Side-chain substitutions in a minibinder against a GNAT family N-acetyltransferase

The target was a GNAT family N-acetyltransferase from Gammaproteobacteria.

Target sequence: MIKIRKYEESDASELWELFYHTVRNVNRRDYSQEQVEAWAPDNFDCEIWKNKLNAISPFIAEIEGVIVGYADLQESGLIDHFFCHHDYQGKGVAHCLMEHVFKVGTSRGITKYYSEVSITARPFYEKFGFKIVKEQSIEVRGQKLQNFVMEKFS

Starting binder sequence: MKVKVNLSKRTLDQIKSLEAYKDKSDEEIVSLVKKYAQEALDMYLASGDLNAVKQSPSTNLPFKVKKENGKLFVVGYIWLPNMGFDEFIIPVQ

In silico complex, binder last:
């Protein structure tokens, strides 16, 4: 049973581990080792990570007390982060999180959702009705990573 | 004490790539970064805290101050959606 709850500051370290390992093990399918290392580096400042998580206040997906994914929704309709645990792929976690995002978005009157979507995540966003509006190359820590601005109107 | 901001082209281009800043001139971005960095320095002068993450009142972005070889530096942050974040360094003069 997948349960959705609110982010708590004490989750920050576990969410870093989820982000780090998902980037390095799942996104590695479509990005080079150097690119995923730039995306999710070693020696990351945990206070900076916690600061951002506090600001985006993501929804947390759990199975039996284990955090298996997280995603946020900003008032602008931006989905800043959307990540599912690398050991829980194909178990409906991403679907459950996205449906929760839309439920919250509807209650907030959001009519347009957008996200900067990895090559890896693109097919998932397309299944939920997002369309590519722009291809882009984003620089992070000396590496250039292709992704897509995708939008969905509700 | 005052900061002098001389952003590299790389850092300017990263900031301009963000949706919130894509239509801003280089001068406007430098002005925003100068205010952001000066806030970090002022908070350090009041607290004495090195390497401590603080929040910018004007941008709501984090920053910190570090000291290396007796010189102060403001460490600023660029948050890229879905890509985590990157940092940039501004020397205090």
């Amino acid at each position: 049973m997948i349960k959705i709850r609110k982010y708590e500051e004490s989750d920050a370290s576990e969410l870093w581990e989820l982000f780090y390992h998902t980037v390095r093990n799942v996104n590695r399918r479509d990005y080079s080792q150097e690119q995923v290392e730039a995306w999710a580096p070693d020696n990351f400042d945990c206070e900076i990570w916690k600061n951002k998580l506090n600001a985006i206040s993501p929804f947390i997906a759990e199975i039996e007390g284990v955090i298996v994914g997280y995603a946020d929704l900003q008032e602008s309709g931006l989905i800043d982060h959307f990540f599912c645990h690398h050991d829980y792929q194909g178990k409906g976690v991403a679907h459950c999180l996205m449906e929760h995002v839309f439920k919250v978005g509807t209650s907030r009157g959001i009519t347009k959702y957008y996200s900067e979507v990895s090559i890896t995540a693109r097919p998932f966003y397309e299944k939920f009705g997002f369309k590519i509006v722009k291809e882009q190359s984003i620089e992070v820590r000396g590496q250039k990573l292709q992704n897509f601005v995708m939008e969905k109107f509700s | 004490m005052k900061v002098k901001v001389n952003l590299s082209k790389r850092t300017l281009d990263q900031i301009k790539s963000l949706e919130a800043y894509k239509d801003k001139s280089d001068e406007e971005i430098v002005s925003l970064v100068k205010k952001y960095a000066q806030e970090a320095l002022d908070m350090y002068l009041a607290s004495g805290d090195l390497n401590a993450v603080k929040q910018s009142p004007s941008t709501n972005l984090p920053f910190k101050v570090k000291k290396e070889n007796g010189k102060l530096f403001v460490v600023g942050y660029i948050w890229l959606p879905n890509m985590g974040f990157d940092e940039f360094i501004i020397p205090v003069q």

All structures and binding effects described here, however reasonable they seem, were computed rather than measured.

In the first trial, D86H in the binder's third strand was predicted to be damaging. Asp86 had rested against the target's Val140 and Arg141 and hydrogen-bonded to the backbone of that arginine, whereas histidine kept no steady contact. A short, negatively charged side chain probably suited this site beside a basic residue. The starting design was retained.

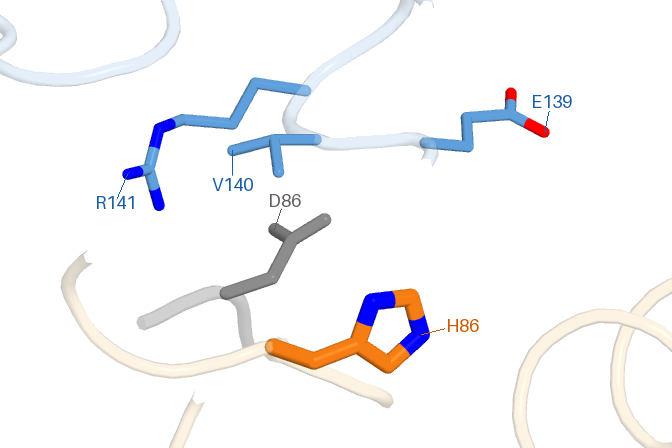
Close-up of D86H, with the old side chain in gray, the new one in orange, and target residues Glu139, Val140 and Arg141 in blue. The close-ups each come from a single predicted structure, whose polar contacts are dashed; the text goes by what most predictions agree on, which may be fewer bonds.

A46E, in the binder's second helix, was computed to be neutral in trial 2. Neither alanine nor glutamate made lasting contact with the target, which may explain why the added charge mattered so little. The substitution was not carried forward.

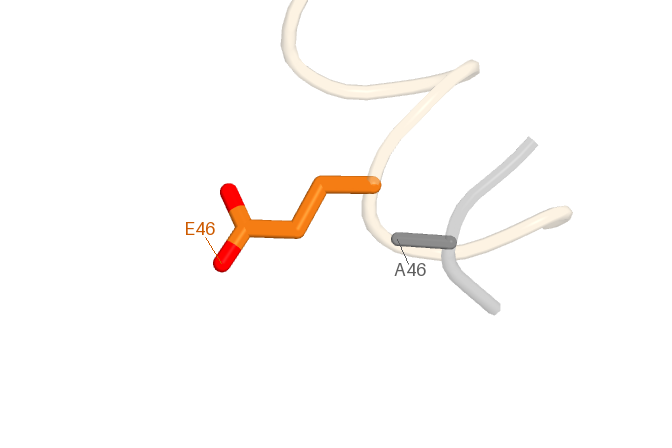
Close-up of A46E, with no target residue near enough to be drawn.

Trial 3 introduced Q55H in a binder loop and was expected to reduce affinity greatly. Histidine hydrogen-bonded to the target's Asn51 just as glutamine had, although the binder's Pro62 lost touch with that asparagine. So small a change in contacts did not explain so large a penalty. Gln55 stayed in the binder.

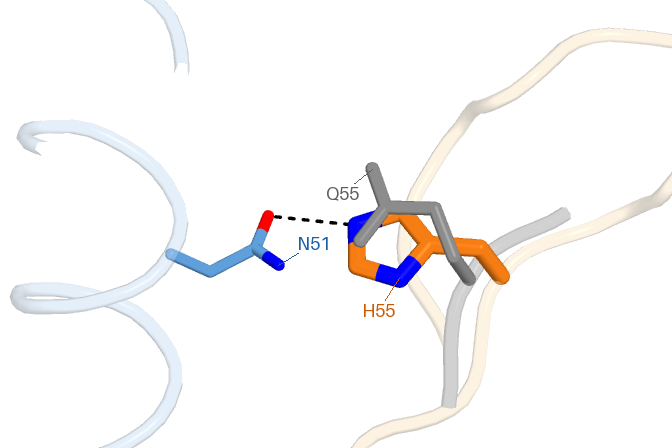
Q55H shown with target residue Asn51.

In trial 4, P62G in the binder's first strand was computed to be favorable. Proline had lain against the target's Ile48 and Asn51; glycine made no steady contact, and the binder shifted on the target. The binder's Glu19, Asn51 and Val53 gained contacts with the target's Tyr114, Glu47 and Asn51, respectively, while binder residues Gln55 and Phe85 lost hydrogen bonds. Proline restricts the backbone and lacks the amide hydrogen used in strand pairing, so its removal may have let the binder settle better. This variant became the best design so far.

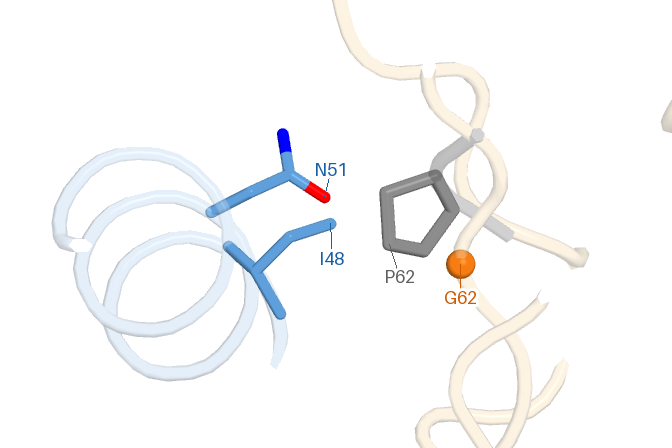
P62G shown with target residues Ile48 and Asn51.

D86W, tested on that new background in trial 5, was predicted to be severely damaging. Tryptophan leaned against the target's Glu139, giving up the aspartate's contacts with target Val140 and Arg141, including the backbone hydrogen bond. As with histidine, an aromatic ring appeared to be a poor replacement for the small carboxylate, and the binder kept Asp86.

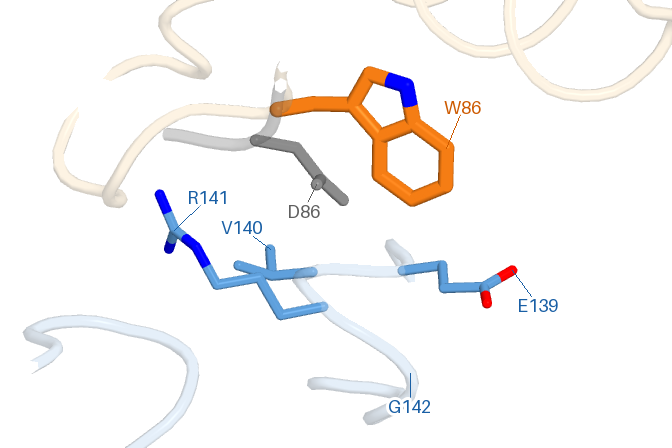
D86W beside target residues Glu139, Val140, Arg141 and Gly142.

Trial 6, F85N in the binder's third strand, was predicted to be tolerated. Phenylalanine had touched the target's Pro41 and Phe44. Asparagine kept the Phe44 contact and hydrogen-bonded to target Arg141 through both backbone and side chain. These polar interactions may have offset the lost nonpolar surface, but there was no net gain and the substitution was set aside.

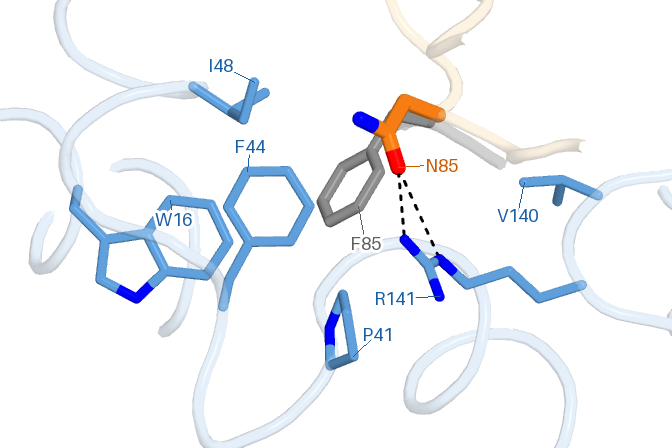
F85N among target residues including Pro41, Phe44, Ile48 and Arg141.

The binder loop substitution V53Q was expected to leave affinity essentially unchanged in trial 7. Valine had sat against the target's Glu47, Ile48 and Asn51, whereas glutamine hydrogen-bonded to Asn51 and the Glu47 backbone and no longer touched Ile48. This partly polar target helix seemed to accept either kind of partner. The binder retained Val53.

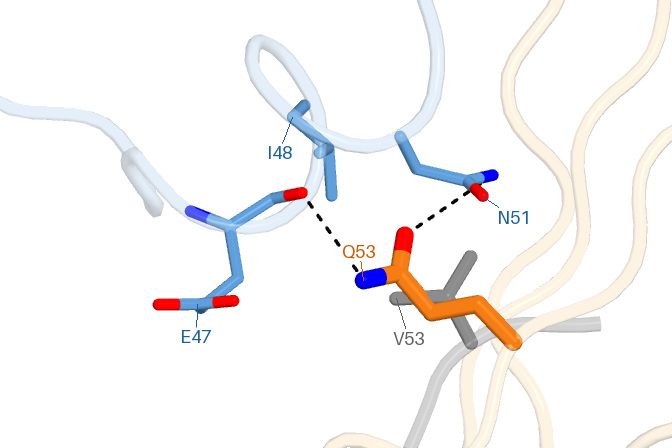
V53Q shown with target residues Glu47, Ile48 and Asn51.

In trial 8, E19M in a binder loop was computed to be neutral. Both side chains lay against the target's Tyr114, suggesting that this contact needed no negative charge and could be made by either long, flexible residue. The best design so far was unchanged.

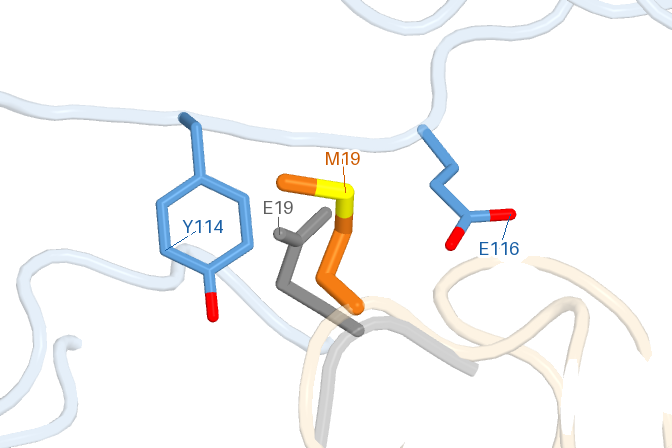
E19M beside target residues Tyr114 and Glu116.

N6D, in another binder loop, was predicted to be tolerated in trial 9. Neither asparagine nor the similarly shaped aspartate engaged the target steadily, so the new charge presumably had little to act on. It was not adopted.

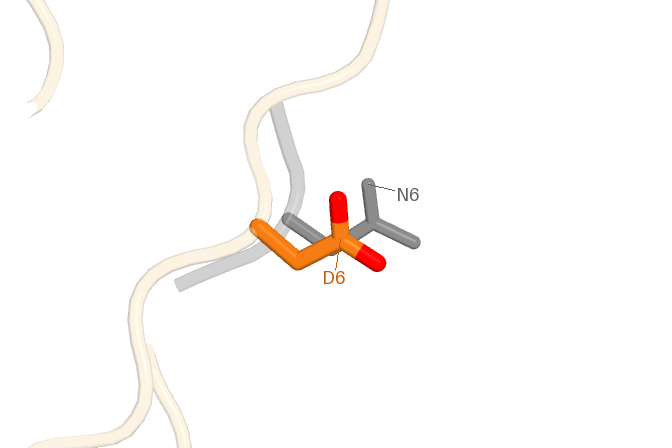
Close-up of N6D, with no target residue within drawing range.

Trial 10 placed P81D in the loop between the binder's second and third strands, and the result was computed to be strongly unfavorable. Proline had rested on the target's Glu116. Aspartate still touched it but brought a negative charge close to both Glu116 and target Asp80, and the backbone of binder Thr59 lost its hydrogen bond to target Lys52. Charge repulsion probably contributed, perhaps along with the loss of proline's rigidity. Proline was kept.

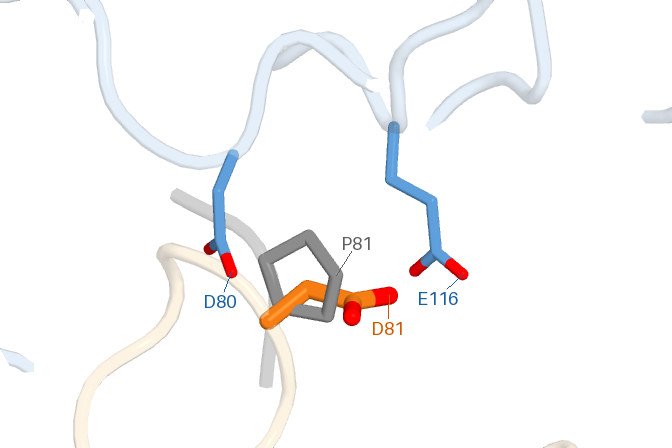
P81D shown with target residues Asp80 and Glu116.

In trial 11, L80F in the binder's second strand was expected to enhance affinity. Like leucine, phenylalanine nestled against the target's Ile138 and Val140. Nearby, binder Met83 gained contacts with target Tyr31, Ser118 and Asn147, although binder Val53 and Lys64 drew away from target Ile48. The larger ring may have covered the hydrophobic patch more fully and helped seat the methionine. With L80F added to P62G, this became the best design so far.

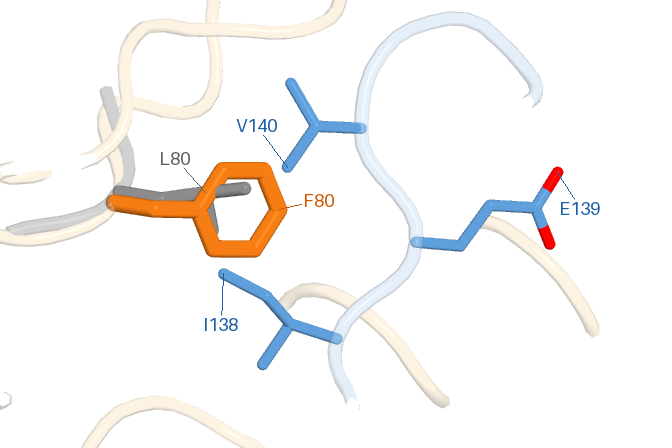
L80F beside target residues Ile138, Glu139 and Val140.

F85Q was predicted to be tolerated in trial 12. In this background, the binder's Phe85 had touched target Pro41, Phe44, Ile48 and Arg141. Glutamine remained against Phe44 and used its backbone to hydrogen-bond to Arg141, while binder Val53 and Lys64 returned to target Ile48. Together with F85N, this suggested that the aromatic ring was dispensable. With no advantage from the change, phenylalanine stayed.

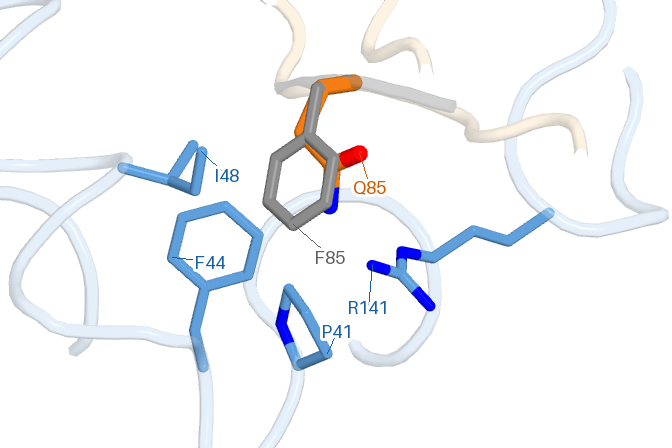
F85Q among target residues Pro41, Phe44, Ile48 and Arg141.

Trial 13, F80I, was computed to be unfavorable. Phenylalanine had spanned the target's Ile138 and Val140, but isoleucine reached only Ile138. Since both leucine and isoleucine fared worse than phenylalanine, hydrophobicity alone seemed insufficient, and the reach and broad face of the ring probably mattered. The binder kept Phe80.

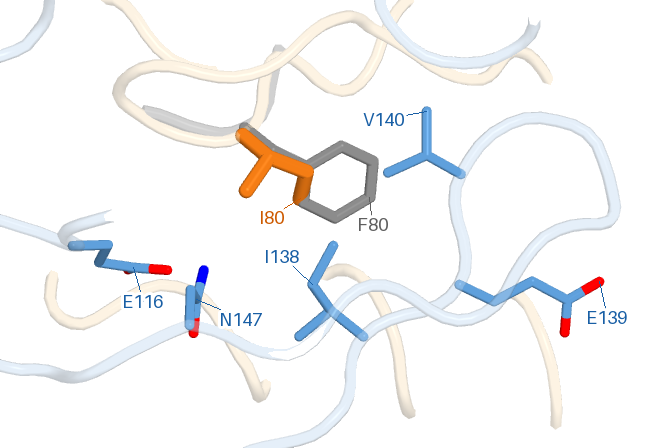
F80I with nearby target residues, including Ile138, Glu139 and Val140.

G62A, in the binder's first strand, was predicted to be advantageous in trial 14. Glycine had made no steady contact, and alanine only grazed the target's Asn51. Around it, binder Gln55 regained its hydrogen bond to that asparagine, and binder Val53 and Thr59 met target Ile48 and Gln74, respectively. Alanine may have steadied the strand better than flexible glycine without imposing proline's constraints. The variant carrying Ala62 and Phe80 became the best design so far.

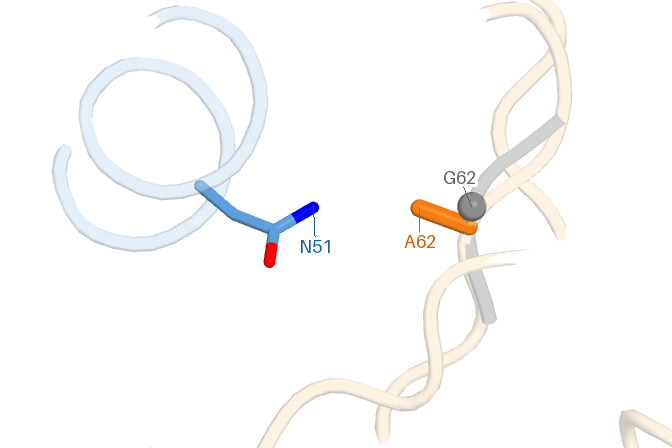
G62A shown with target residue Asn51.

In trial 15, P81H was expected to reduce affinity. Proline had fitted against the target's Leu78 and Glu116. Histidine left Leu78 and formed hydrogen bonds to target Asp80 and, through its backbone, to the target's own His81. Farther away, binder Glu19 lost contact with target Tyr114, and binder Gln55 lost its hydrogen bond to target Asn51. Because histidine and aspartate both fell short, proline's shaping of the loop was probably worth more than new polar contacts. The substitution was discarded.

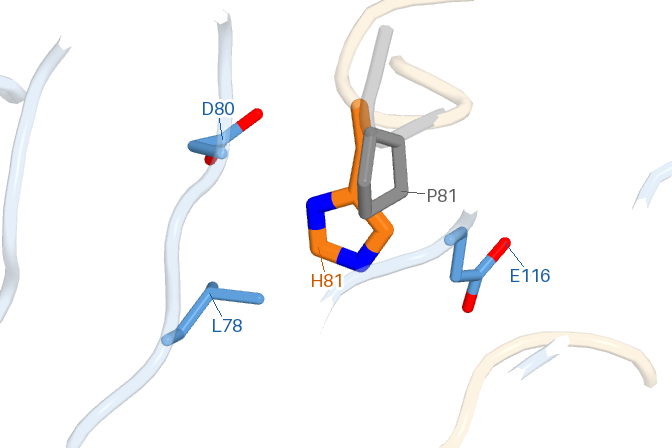
P81H beside target residues Leu78, Asp80 and Glu116.

A52L, in a binder loop, was computed to make no appreciable difference in trial 16. Alanine had no persistent contact with the target, and the longer leucine found none either, so its extra hydrophobic surface apparently went unused. Alanine remained.

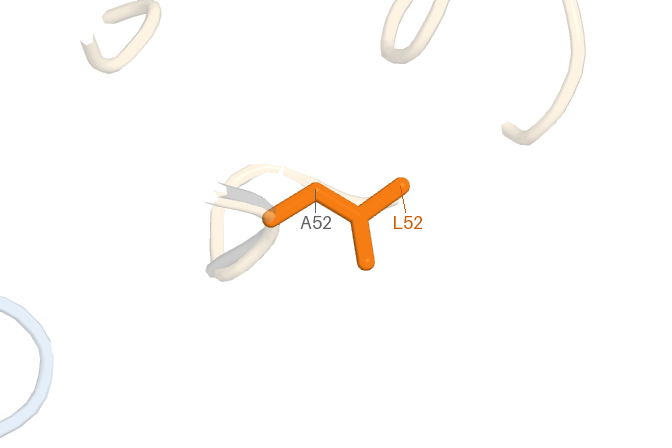
Close-up of A52L, with no target residue close enough to appear.

Trial 17 made R10K in the binder's first helix, a change predicted to be tolerated. Lysine reproduced both the arginine's close contact and its salt bridge with the target's Glu139, suggesting that either long, positively charged side chain could serve. The binder kept Arg10.

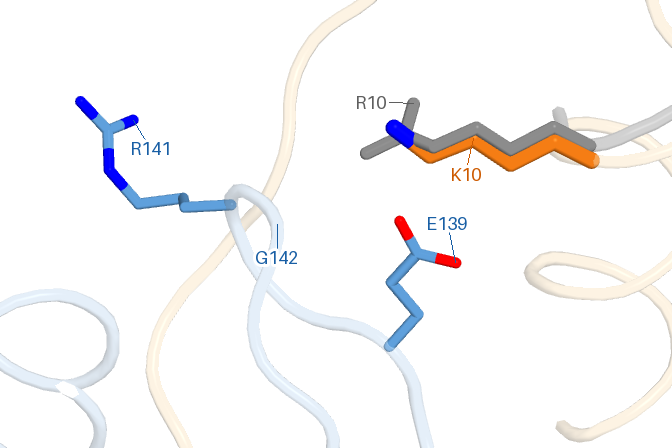
R10K shown with target residues Glu139, Arg141 and Gly142.

In trial 18, Q55K was computed to be unfavorable. Glutamine had hydrogen-bonded to the target's Asn51 and rested against target Ala55, whereas lysine merely brushed them. The lost bond could not be the whole explanation at this position, since histidine had kept it and still fared badly. The particular size and shape of glutamine's neutral amide may have fitted best, and it was retained.

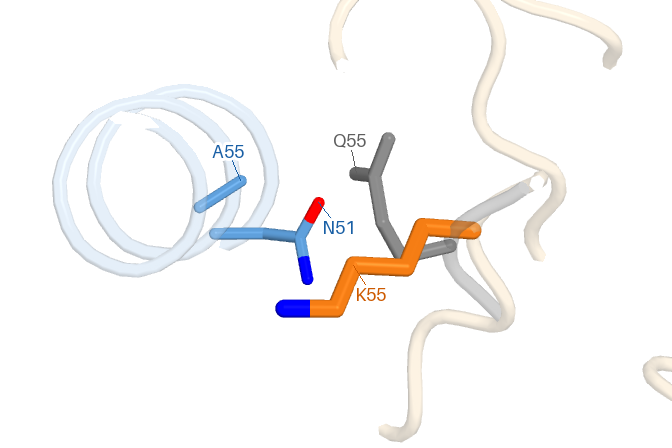
Q55K beside target residues Asn51 and Ala55.

The best design overall was that of trial 14, which differed from the start by P62A and L80F and was predicted to bind far better, with an interface modelled with confidence.

Final binder sequence: MKVKVNLSKRTLDQIKSLEAYKDKSDEEIVSLVKKYAQEALDMYLASGDLNAVKQSPSTNLAFKVKKENGKLFVVGYIWFPNMGFDEFIIPVQ

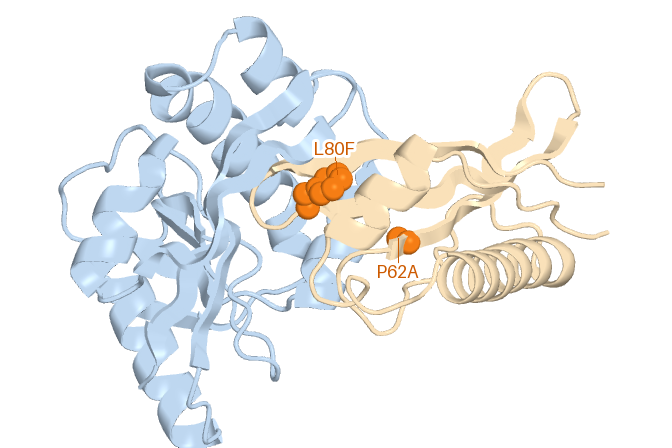
The whole final complex, with the target in pale blue, the binder in pale orange, and the side chains changed by P62A and L80F as orange spheres.

For this target, the predictions favored an interface built around the binder's second and third strands. An aromatic Phe80 was preferred to leucine or isoleucine over the target's Ile138 and Val140, Pro81 suited the site by target Leu78 and Glu116, and a small, acidic Asp86 suited target Arg141. Other binder residues made central contacts but were never varied: Tyr77 and Trp79 lay against the target helix bearing Ile48, Asn82 hydrogen-bonded to the target backbone at Trp39, Asp80, Phe82 and Glu116, and Met83 sat among target Tyr31, Trp39, Ile138 and Leu145.

Around this core, the predictions favored glutamine at binder position 55, facing target Asn51, and alanine at position 62, ahead of glycine and then proline. Salt bridges joined the binder's Arg10, Lys64 and Glu87 to the target's Glu139, Asp45 and Arg141, respectively, with lysine serving equally at position 10. Binder positions 19, 53 and 85 accepted the alternatives tried, and changes at the noncontacting positions 6, 46 and 52 brought no computed benefit. The predictions argued against aromatic residues at binder position 86, histidine or lysine at 55, and replacing the proline at 81, above all with a negative charge beside the target's Asp80 and Glu116.